The target is the damage-inducible protein DinB from Actinomycetota, possibly one domain of it, and the binder is a nanobody; each chain is numbered sequentially from its first residue as shown.

Target sequence: MQALLVNKQVLFAFHGRASRDRGFPYFCPYSLLMTIGLDRLLRHMGWANQKTIAHLESLSAESLMAFATNSEWFVAEILHHIVDSADHYAFRISGKPALSLPGEPCIDDVKQISDLARIKEQAAIVDAALLECVKLDDVQLEFENYSGKMVKRWRSTILSQAIHHATEHRAQIASALEARGFVAVDLDELDLWSYEIETGR

Starting nanobody, the first baseline: QVQLQESGGGLVQAGGSLRLSCAASGIIFSRYNMAWYRQTPGKQRERIAIISHSGNTDYVDSVKGRFTISRDDAKNTMYLQMNSLIPEDTAVYYCNLVHLFFDGREQFWGRGTQVTVSS

Here is the predicted structure of the unmutated complex.
Amino acid sequence: MQALLVNKQVLFAFHGRASRDRGFPYFCPYSLLMTIGLDRLLRHMGWANQKTIAHLESLSAESLMAFATNSEWFVAEILHHIVDSADHYAFRISGKPALSLPGEPCIDDVKQISDLARIKEQAAIVDAALLECVKLDDVQLEFENYSGKMVKRWRSTILSQAIHHATEHRAQIASALEARGFVAVDLDELDLWSYEIETGR
Amino acid sequence: QVQLQESGGGLVQAGGSLRLSCAASGIIFSRYNMAWYRQTPGKQRERIAIISHSGNTDYVDSVKGRFTISRDDAKNTMYLQMNSLIPEDTAVYYCNLVHLFFDGREQFWGRGTQVTVSS
């Protein structure tokens, strides 16, 4: 029998020879299915967040007050926003704040260099909680958005938003530092290539 | 419904002082970062001073040392003390209130108040 007939069910196999079609195998063999789970992307996010905070720990207190062009926010407030928003995302997904506080999430402001140790620990806890959320079933959640309107969001959408949100705001921190003459966090050292080199996957 | 009411603008001689106020109603004022912007005809609006909800401030170089932003959360009011005014400070001054939520940005603008500095 021709295993090569694959084709019947597969729409599916190889050859020999053979033929590397560019539009090729027409069955969906499992080996062609790319699976990058949200868990891998969330691990990168947590790693990048930690490296960003470590960079800020190496700078002067004035760097925390660096004010971005065309933004109402200082670096310290952007960092707080990354972590506070992630805690809200975890709360919306699971029904419980990641930091085990009663009620809606509420994280203290970052006002000085000594607060960075606290926010670094809080970020690790929140990012780990988001990673645990990958295990939950994907369902639509209903909640009030910032303007008081009821919205429906998939859990997977909220998790994906957490990744993009942190990435965008880390870039905003880098831009604010550069604009004010501080050593900016190097975004090339936070990318997925660097993560894979450091961690192996 | 949020309302912002600016006051304190007017005509002043160079070297003089003015104090602008921005009073807000319909919001929890203490949650907002606040800024003063100014605009001259034909130019983009320029943010000149900012004060965070936690009290941190910054200024553009052209006003640093002459202007002081402050807030009184009990009165729902932000202020801009402008000293040593020069004709280049002539502009319409706007207050701006911003709050970041995890899923959006809320922003309010005042209608503006004219400041004119004569030489």
């Amino acid at each position: 029998m021709q295993a090569l007939l694959v084709n019947k069910q597969v729409l599916f196999a190889f050859h020999g020879r053979a033929s590397r079609d560019r539009g090729f195998p027409y069955f969906c063999p499992y080996s062609l299915l790319m699976t990058i789970g949200l868990d891998r992307l969330l691990r990168h996010m947590g790693w990048a967040n930690q490296k960003t905070i470590a960079h800020l720990e190496s700078l002067s207190a004035e760097s925390l007050m660096a004010f971005a062009t065309n933004s109402e926010w200082f670096v310290a407030e952007i960092l707080h926003h990354i972590v506070d928003s992630a805690d809200h995302y975890a709360f919306r997904i699971s029904g419980k704040p990641a930091l085990s506080l009663p009620g809606e999430p509420c994280i203290d402001d970052v006002k000085q260099i000594s607060d960075l140790a606290r926010i670094k620990e809080q970020a690790a806890i929140v990012d780990a909680a988001l990673l645990e959320c990958v295990k939950l079933d994907d369902v639509q959640l209903e909640f009030e958005n910032y303007s008081g309107k009821m919205v429906k969001r998939w859990r997977s959408t909220i998790l994906s938003q957490a990744i993009h949100h942190a990435t965008e705001h880390r870039a905003q921190i880098a831009s604010a530092l550069e604009a004010r003459g501080f050593v900016a966090v190097d975004l090339d050292e936070l990318d997925l290539w660097s993560y894979e080199i450091e961690t192996g996957r | 419904q949020v309302q912002l009411q600016e006051s304190g603008g007017g005509l002043v001689q160079a070297g003089g002082s003015l104090r602008l106020s921005c009073a807000a109603s319909g919001i929890i004022f203490s949650r907002y970062n606040m800024a003063w912007y100014r605009q001259t005809p034909g130019k983009q609006r320029e943010r000149i001073a900012i004060i965070s909800h936690s009290g941190n401030t910054d200024y553009v170089d052209s006003v640093k040392g002459r202007f002081t932003i402050s807030r009184d959360d009990a009165k729902n009011t932000m202020y801009l003390q402008m000293n040593s005014l020069i004709p280049e400070d002539t502009a319409v001054y706007y207050c701006n209130l911003v709050h970041l939520f995890f899923d959006g940005r809320e922003q309010f603008w005042g209608r503006g108040t004219q400041v004119t500095v004569s030489s």

The complexes below are computed models, and each verdict on binding is read from those models rather than measured in a laboratory.

The first mutation is R105K, in the nanobody's CDR3. In the baseline, R105 forms a salt bridge with the target's E72, a loop residue. The mutant comes out level with the baseline: predicted affinity is essentially unchanged, and R105 stays. K105 has only slight contact with the target's E72 and Y146. Lysine keeps the positive charge near an acidic residue, which may be why the loss of the close salt bridge costs so little.

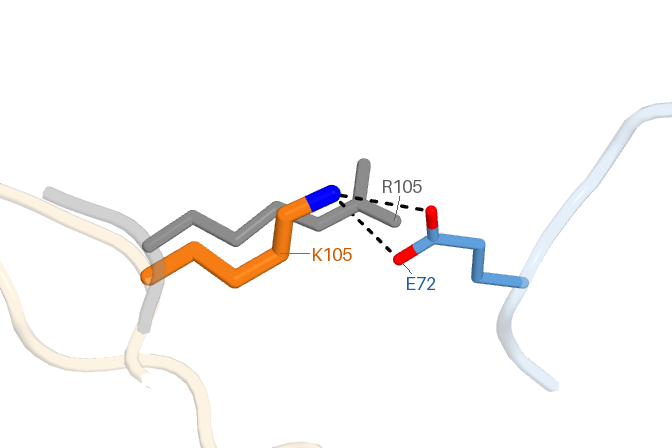
Close-up of R105K beside the target's E72, with the old side chain in gray, the new one in orange and the target residue in blue. In every panel, a dashed line is a polar contact in that particular model; the discussion ignores those that don't recur across predictions.

Next comes F101I, also in CDR3. The nanobody's F101 lies against the target's Y146, ring to ring in chemical character if not necessarily in stacking. This mutation is predicted to impair binding severely, so the baseline keeps F101. The model does not place I101 reliably against the target, so there are no new contacts to interpret. Isoleucine is still hydrophobic, and the contacts alone do not explain so large a fall.

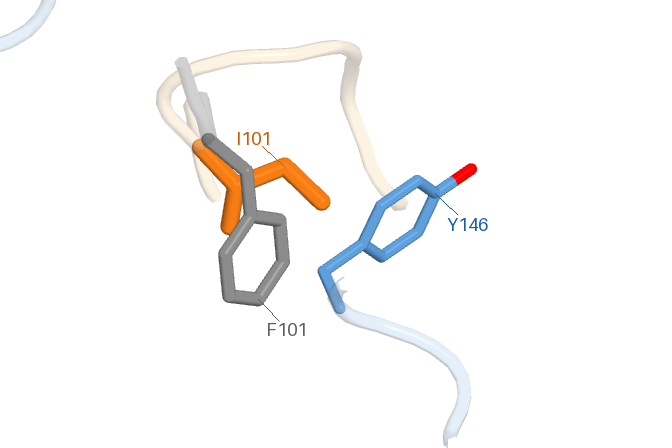
Close-up of F101I with the target's Y146.

R105Q returns to the CDR3 position that forms the salt bridge with the target's E72. Here the modelled interaction gets weaker, and the baseline does not change. The salt bridge is gone; Q105 instead makes a hydrogen bond through its own backbone to the target's Y146. The nanobody's E106 gains contact with Y146, while its H53 no longer rests against the target's D109. Glutamine is polar but uncharged, so the likely loss is the attraction to E72.

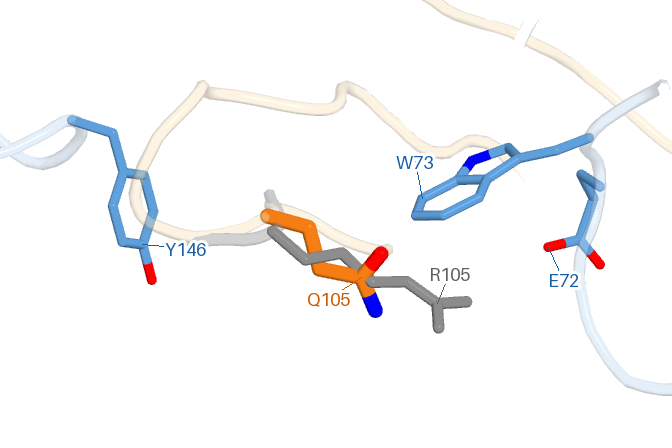
Close-up of R105Q with the target's E72, W73 and Y146.

In F101K, a long, positively charged side chain replaces the phenylalanine that sits against the target's Y146. Predicted affinity falls sharply, and F101 is retained. K101 still touches Y146, but the neighbouring F102 of the nanobody loses its contacts with the target's R92 and F143. A charged chain is probably a poorer partner for the aromatic Y146 than phenylalanine is.

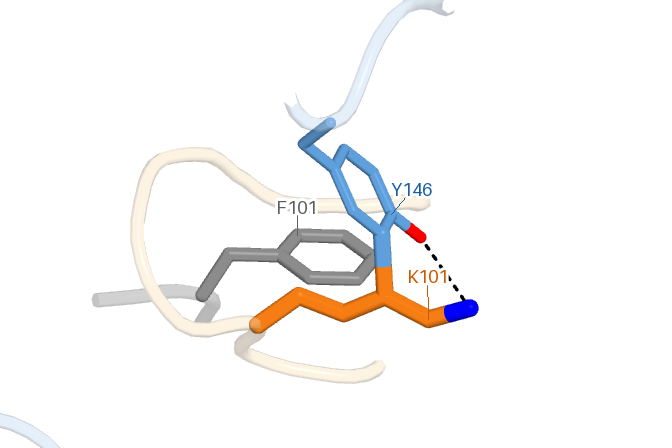
Close-up of F101K with the target's Y146.

The following mutant carries two CDR3 mutations, F101Q and R105E. In the baseline, F101 contacts the target's Y146 and R105 pairs with its E72. Together, the changes make the modelled interaction much weaker, and neither is carried forward. Q101 keeps contact with Y146, but E105 now places a negative charge close to the negative E72, which probably repels it. The nanobody's D103 also loses its contact with the target's N145 and its hydrogen bond to the backbone of Y146. The two mutations are not tested separately here, so their shares of the damage are unknown.

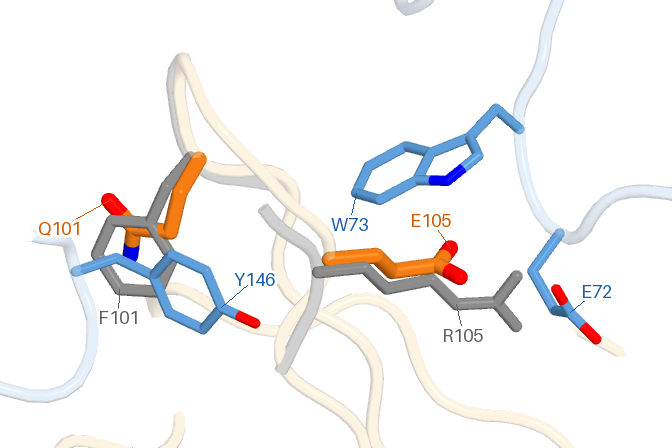
Close-up of F101Q and R105E with the target's E72, W73 and Y146.

R105Y puts an aromatic residue where the arginine forms its salt bridge with the target's E72. The change is predicted to impair binding, and the baseline holds. Y105 lies against the target's W73, but the charge pairing with E72 disappears. Elsewhere, the nanobody's H53 loses both its hydrogen bond and its packing with the target's D109, and F102 loses R92. The new aromatic contact apparently does not make up for the missing positive charge.

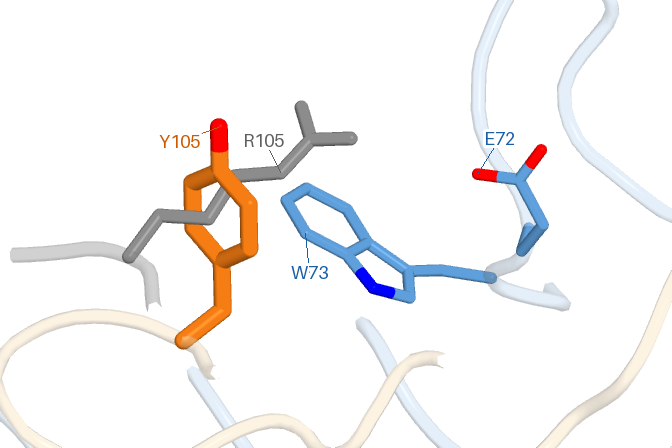
Close-up of R105Y with the target's E72 and W73.

S54L moves to CDR2. The small, polar S54 makes only marginal contact with the target's E77, D109 and K111. With leucine there, the modelled interaction gets stronger, and this mutant becomes the new baseline. L54 rests against the target's F74, D109 and K111. Nearby, the nanobody's N56 gains a hydrogen bond to the backbone of the target's M65, although S52 loses its hydrogen bond to E77 and H53 its contact with D109. The likely gain is a larger hydrophobic side chain beside the aromatic F74.

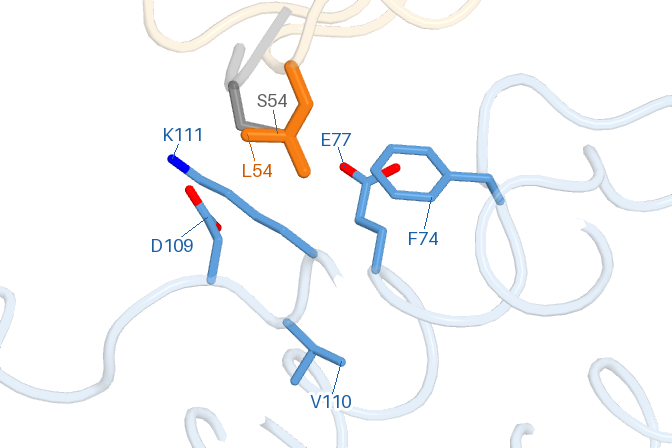
Close-up of S54L with the target's F74, E77, D109, V110 and K111.

On this L54 baseline, F101V trades the CDR3 phenylalanine against the target's Y146 for a smaller aliphatic residue. Predicted affinity barely moves, and F101 remains in the baseline. V101 still contacts Y146, even though F102 loses its backbone hydrogen bond to the target's Y89 and D103 loses its contacts with N145 and the backbone of Y146. An aromatic ring is therefore not strictly required at 101 in the models. Why valine is tolerated here when isoleucine fared so badly on the earlier baseline is not clear from the contacts.

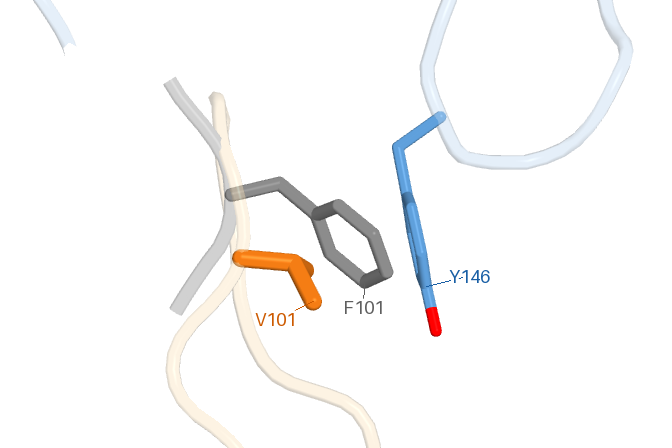
Close-up of F101V with the target's Y146.

D58E lengthens an acidic side chain in CDR2. D58 contacts the target's F67 and forms a salt bridge with R180, a helix residue. The result is a near tie in predicted binding, so D58 stays. E58 preserves both the contact with F67 and the salt bridge, which fits the idea that the negative charge matters more than the exact length. Around it, the nanobody's R47 gains a hydrogen bond to the backbone of the target's A68, while H53 loses its hydrogen bond to D109.

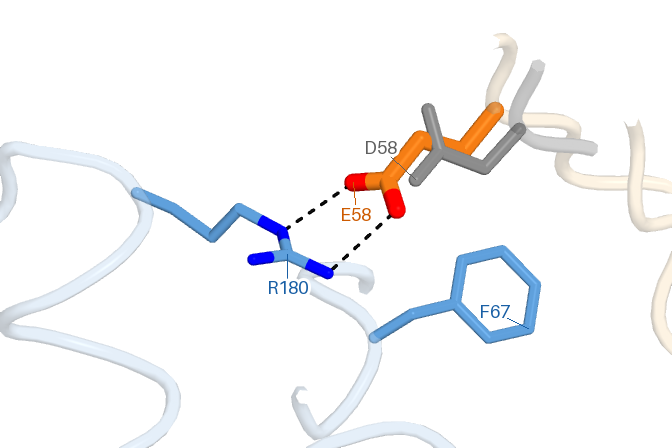
Close-up of D58E with the target's F67 and R180.

N56Y and E106R are made together, one in CDR2 and one in CDR3. N56 hydrogen-bonds to the backbone of the target's M65 and contacts M65, F67 and F74; E106 only grazes the target's Y146. The double mutant is predicted to bind less well, and both original residues are kept. Y56 retains contact with M65 and F74 but exchanges its hydrogen bond for one to the backbone of K111, and R106 now lies against Y146. The nanobody's S52 and H53 lose contacts with F67 and F74 respectively. Tyrosine's bulk may disturb this part of CDR2, but the pair cannot show which mutation is responsible.

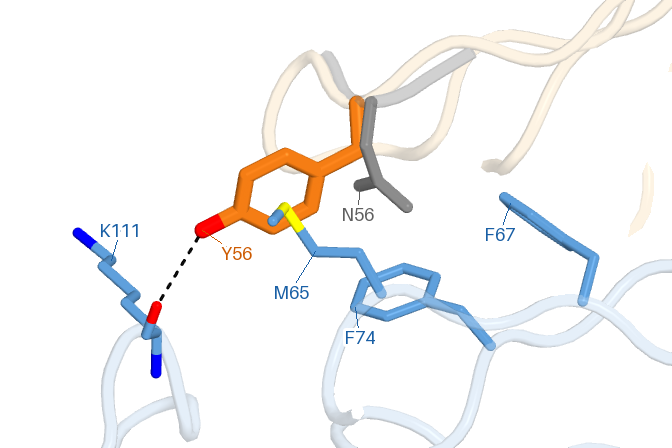
Close-up of N56Y with the target's M65, F67, F74 and K111.

D58N keeps nearly the same size at position 58 but removes the negative charge that pairs with the target's R180. The modelled interaction weakens, leaving D58 in the baseline. N58 still touches F67, but the salt bridge is lost. The nanobody's H53 and L54 also lose their contacts with the target's F74. Set beside the tolerated D58E, this result suggests that the acidic charge facing R180 is worth keeping.

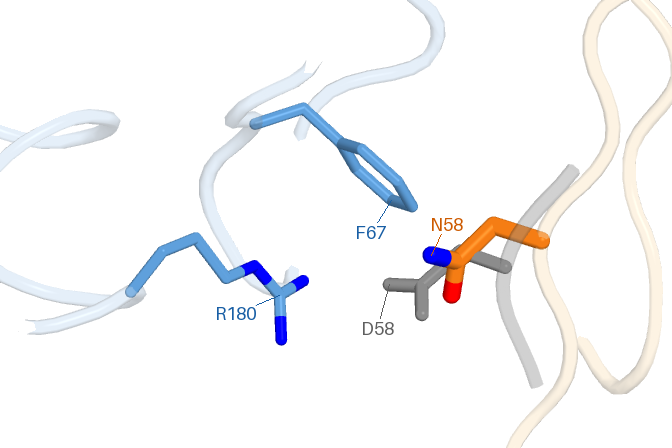
Close-up of D58N with the target's F67 and R180.

F102W enlarges an aromatic side chain in CDR3. F102 sits among the target's helix residues S85, H88, Y89 and R92, and its backbone hydrogen-bonds to Y89. The exchange is predicted to improve binding, and W102 joins L54 in the new baseline. The tryptophan keeps those four neighbours and adds contact with F143, on a strand of the target, though the listed backbone bond to Y89 is gone. The nanobody's R105 gains a backbone hydrogen bond to Y146. The larger aromatic surface probably suits this mixed site better.

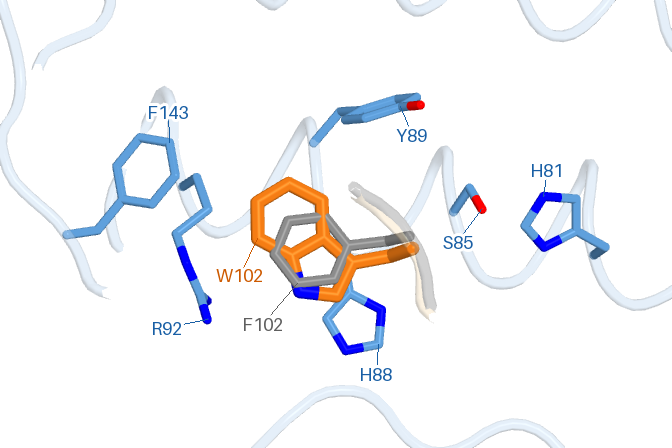
Close-up of F102W with the target's H81, S85, H88, Y89, R92 and F143.

Another double mutant combines L54M in CDR2 with G104K in CDR3. L54 contacts the target's F74, D109 and K111, while G104 has only slight contact with Y146. Predicted affinity drops steeply, and neither mutation is retained. M54 contacts M65, F74 and K111 but not D109, and K104 lies against Y146. The nanobody's W102 loses F143, D103 loses N145, and R105 loses its backbone hydrogen bond to Y146. The added bulk and charge at 104 may disturb the loop, but this mutant does not separate that effect from the change at 54.

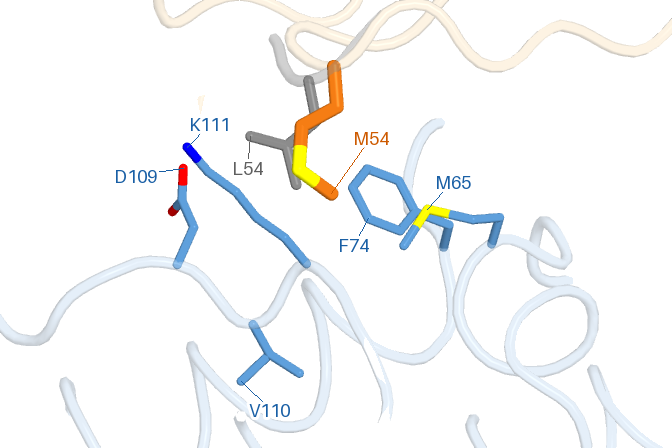
Close-up of L54M with the target's M65, F74, D109, V110 and K111.

G104T tests that glycine position alone, with a small polar side chain next to the target's Y146. Again the modelled interaction becomes far weaker, and G104 stays. T104 makes no more than slight contact with Y146, while the nanobody's V98 loses the target's W73 and R105 loses its backbone hydrogen bond to Y146. Even a modest side chain may be too much for this part of CDR3.

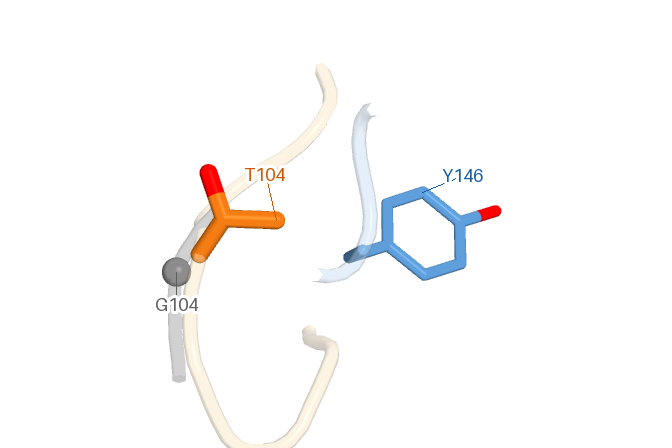
Close-up of G104T with the target's Y146.

V98A and H99R change two adjacent CDR3 residues. V98 lies against the target's E72 and W73, while H99 has only a faint contact with W73. Together they raise predicted affinity, and both enter the new baseline alongside L54 and W102. A98 still touches E72 and W73, and R99 hydrogen-bonds to the backbone of the target's E104. In CDR1, the nanobody's R31 now contacts P105 and forms a salt bridge with D109. The additional polar and charged contacts may account for the gain, but it belongs to the pair, not to either mutation alone.

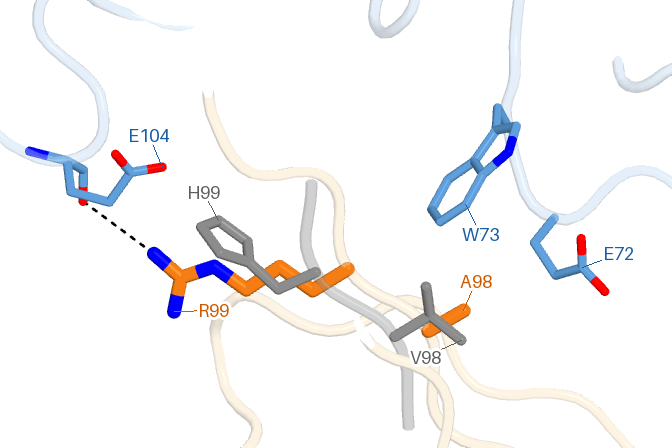
Close-up of V98A and H99R with the target's E72, W73 and E104.

L54W places a much larger aromatic residue in CDR2, where L54 contacts the target's F74, D109 and K111. The mutant is predicted to bind less well than the baseline, which keeps leucine. W54 actually touches more of the target, reaching M65, A76 and V110 as well, and hydrogen-bonds to D109. However, the nanobody's R31 loses P105 and its salt bridge with D109, and F101 loses E104. The tryptophan's size may come at the expense of these neighbouring contacts.

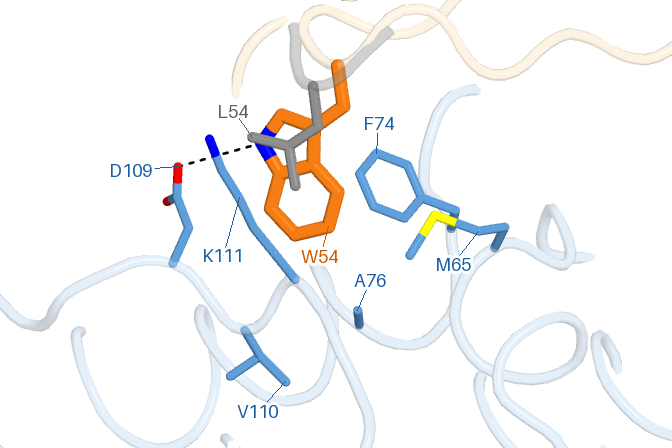
Close-up of L54W with the target's M65, F74, A76, D109, V110 and K111.

The overall best design is therefore the baseline carrying S54L, F102W, V98A and H99R. Its predicted binding is far better than that of the starting nanobody.

Final nanobody: QVQLQESGGGLVQAGGSLRLSCAASGIIFSRYNMAWYRQTPGKQRERIAIISHLGNTDYVDSVKGRFTISRDDAKNTMYLQMNSLIPEDTAVYYCNLARLFWDGREQFWGRGTQVTVSS

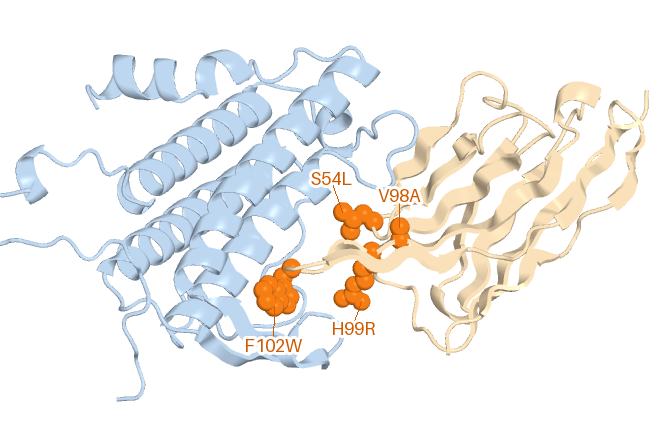
The whole final complex, with the target in pale blue, the nanobody in pale orange and the side chains that differ from the start as orange spheres.

For this target, the predictions favor a binder that matches both its aromatic patches and its charges. At 102, a large aromatic side chain suits the site formed by S85, H88, Y89, R92 and F143, with tryptophan favored over phenylalanine. At 54, leucine beside F74, D109 and K111 is favored over both serine and the bulkier tryptophan; methionine remains unresolved because it was tested with G104K. More contacts do not guarantee a better prediction.

At 58, an acidic residue should face R180: aspartate and glutamate are both accepted, but asparagine is not favored. At 105, a positive charge near E72 is the safer choice. Lysine matches arginine, whereas glutamine and tyrosine do worse, and glutamate does badly in a double mutant. In the final model, R105 contacts W73 rather than holding that salt bridge, so its role may have shifted.

At 101, phenylalanine or valine can meet Y146, while lysine and isoleucine are strongly disfavored; glutamine also fares badly, but only together with R105E. Glycine is best left at 104. The alanine and arginine at 98 and 99 are supported as a pair, and the warning against tyrosine at 56 is tentative because E106R came with it.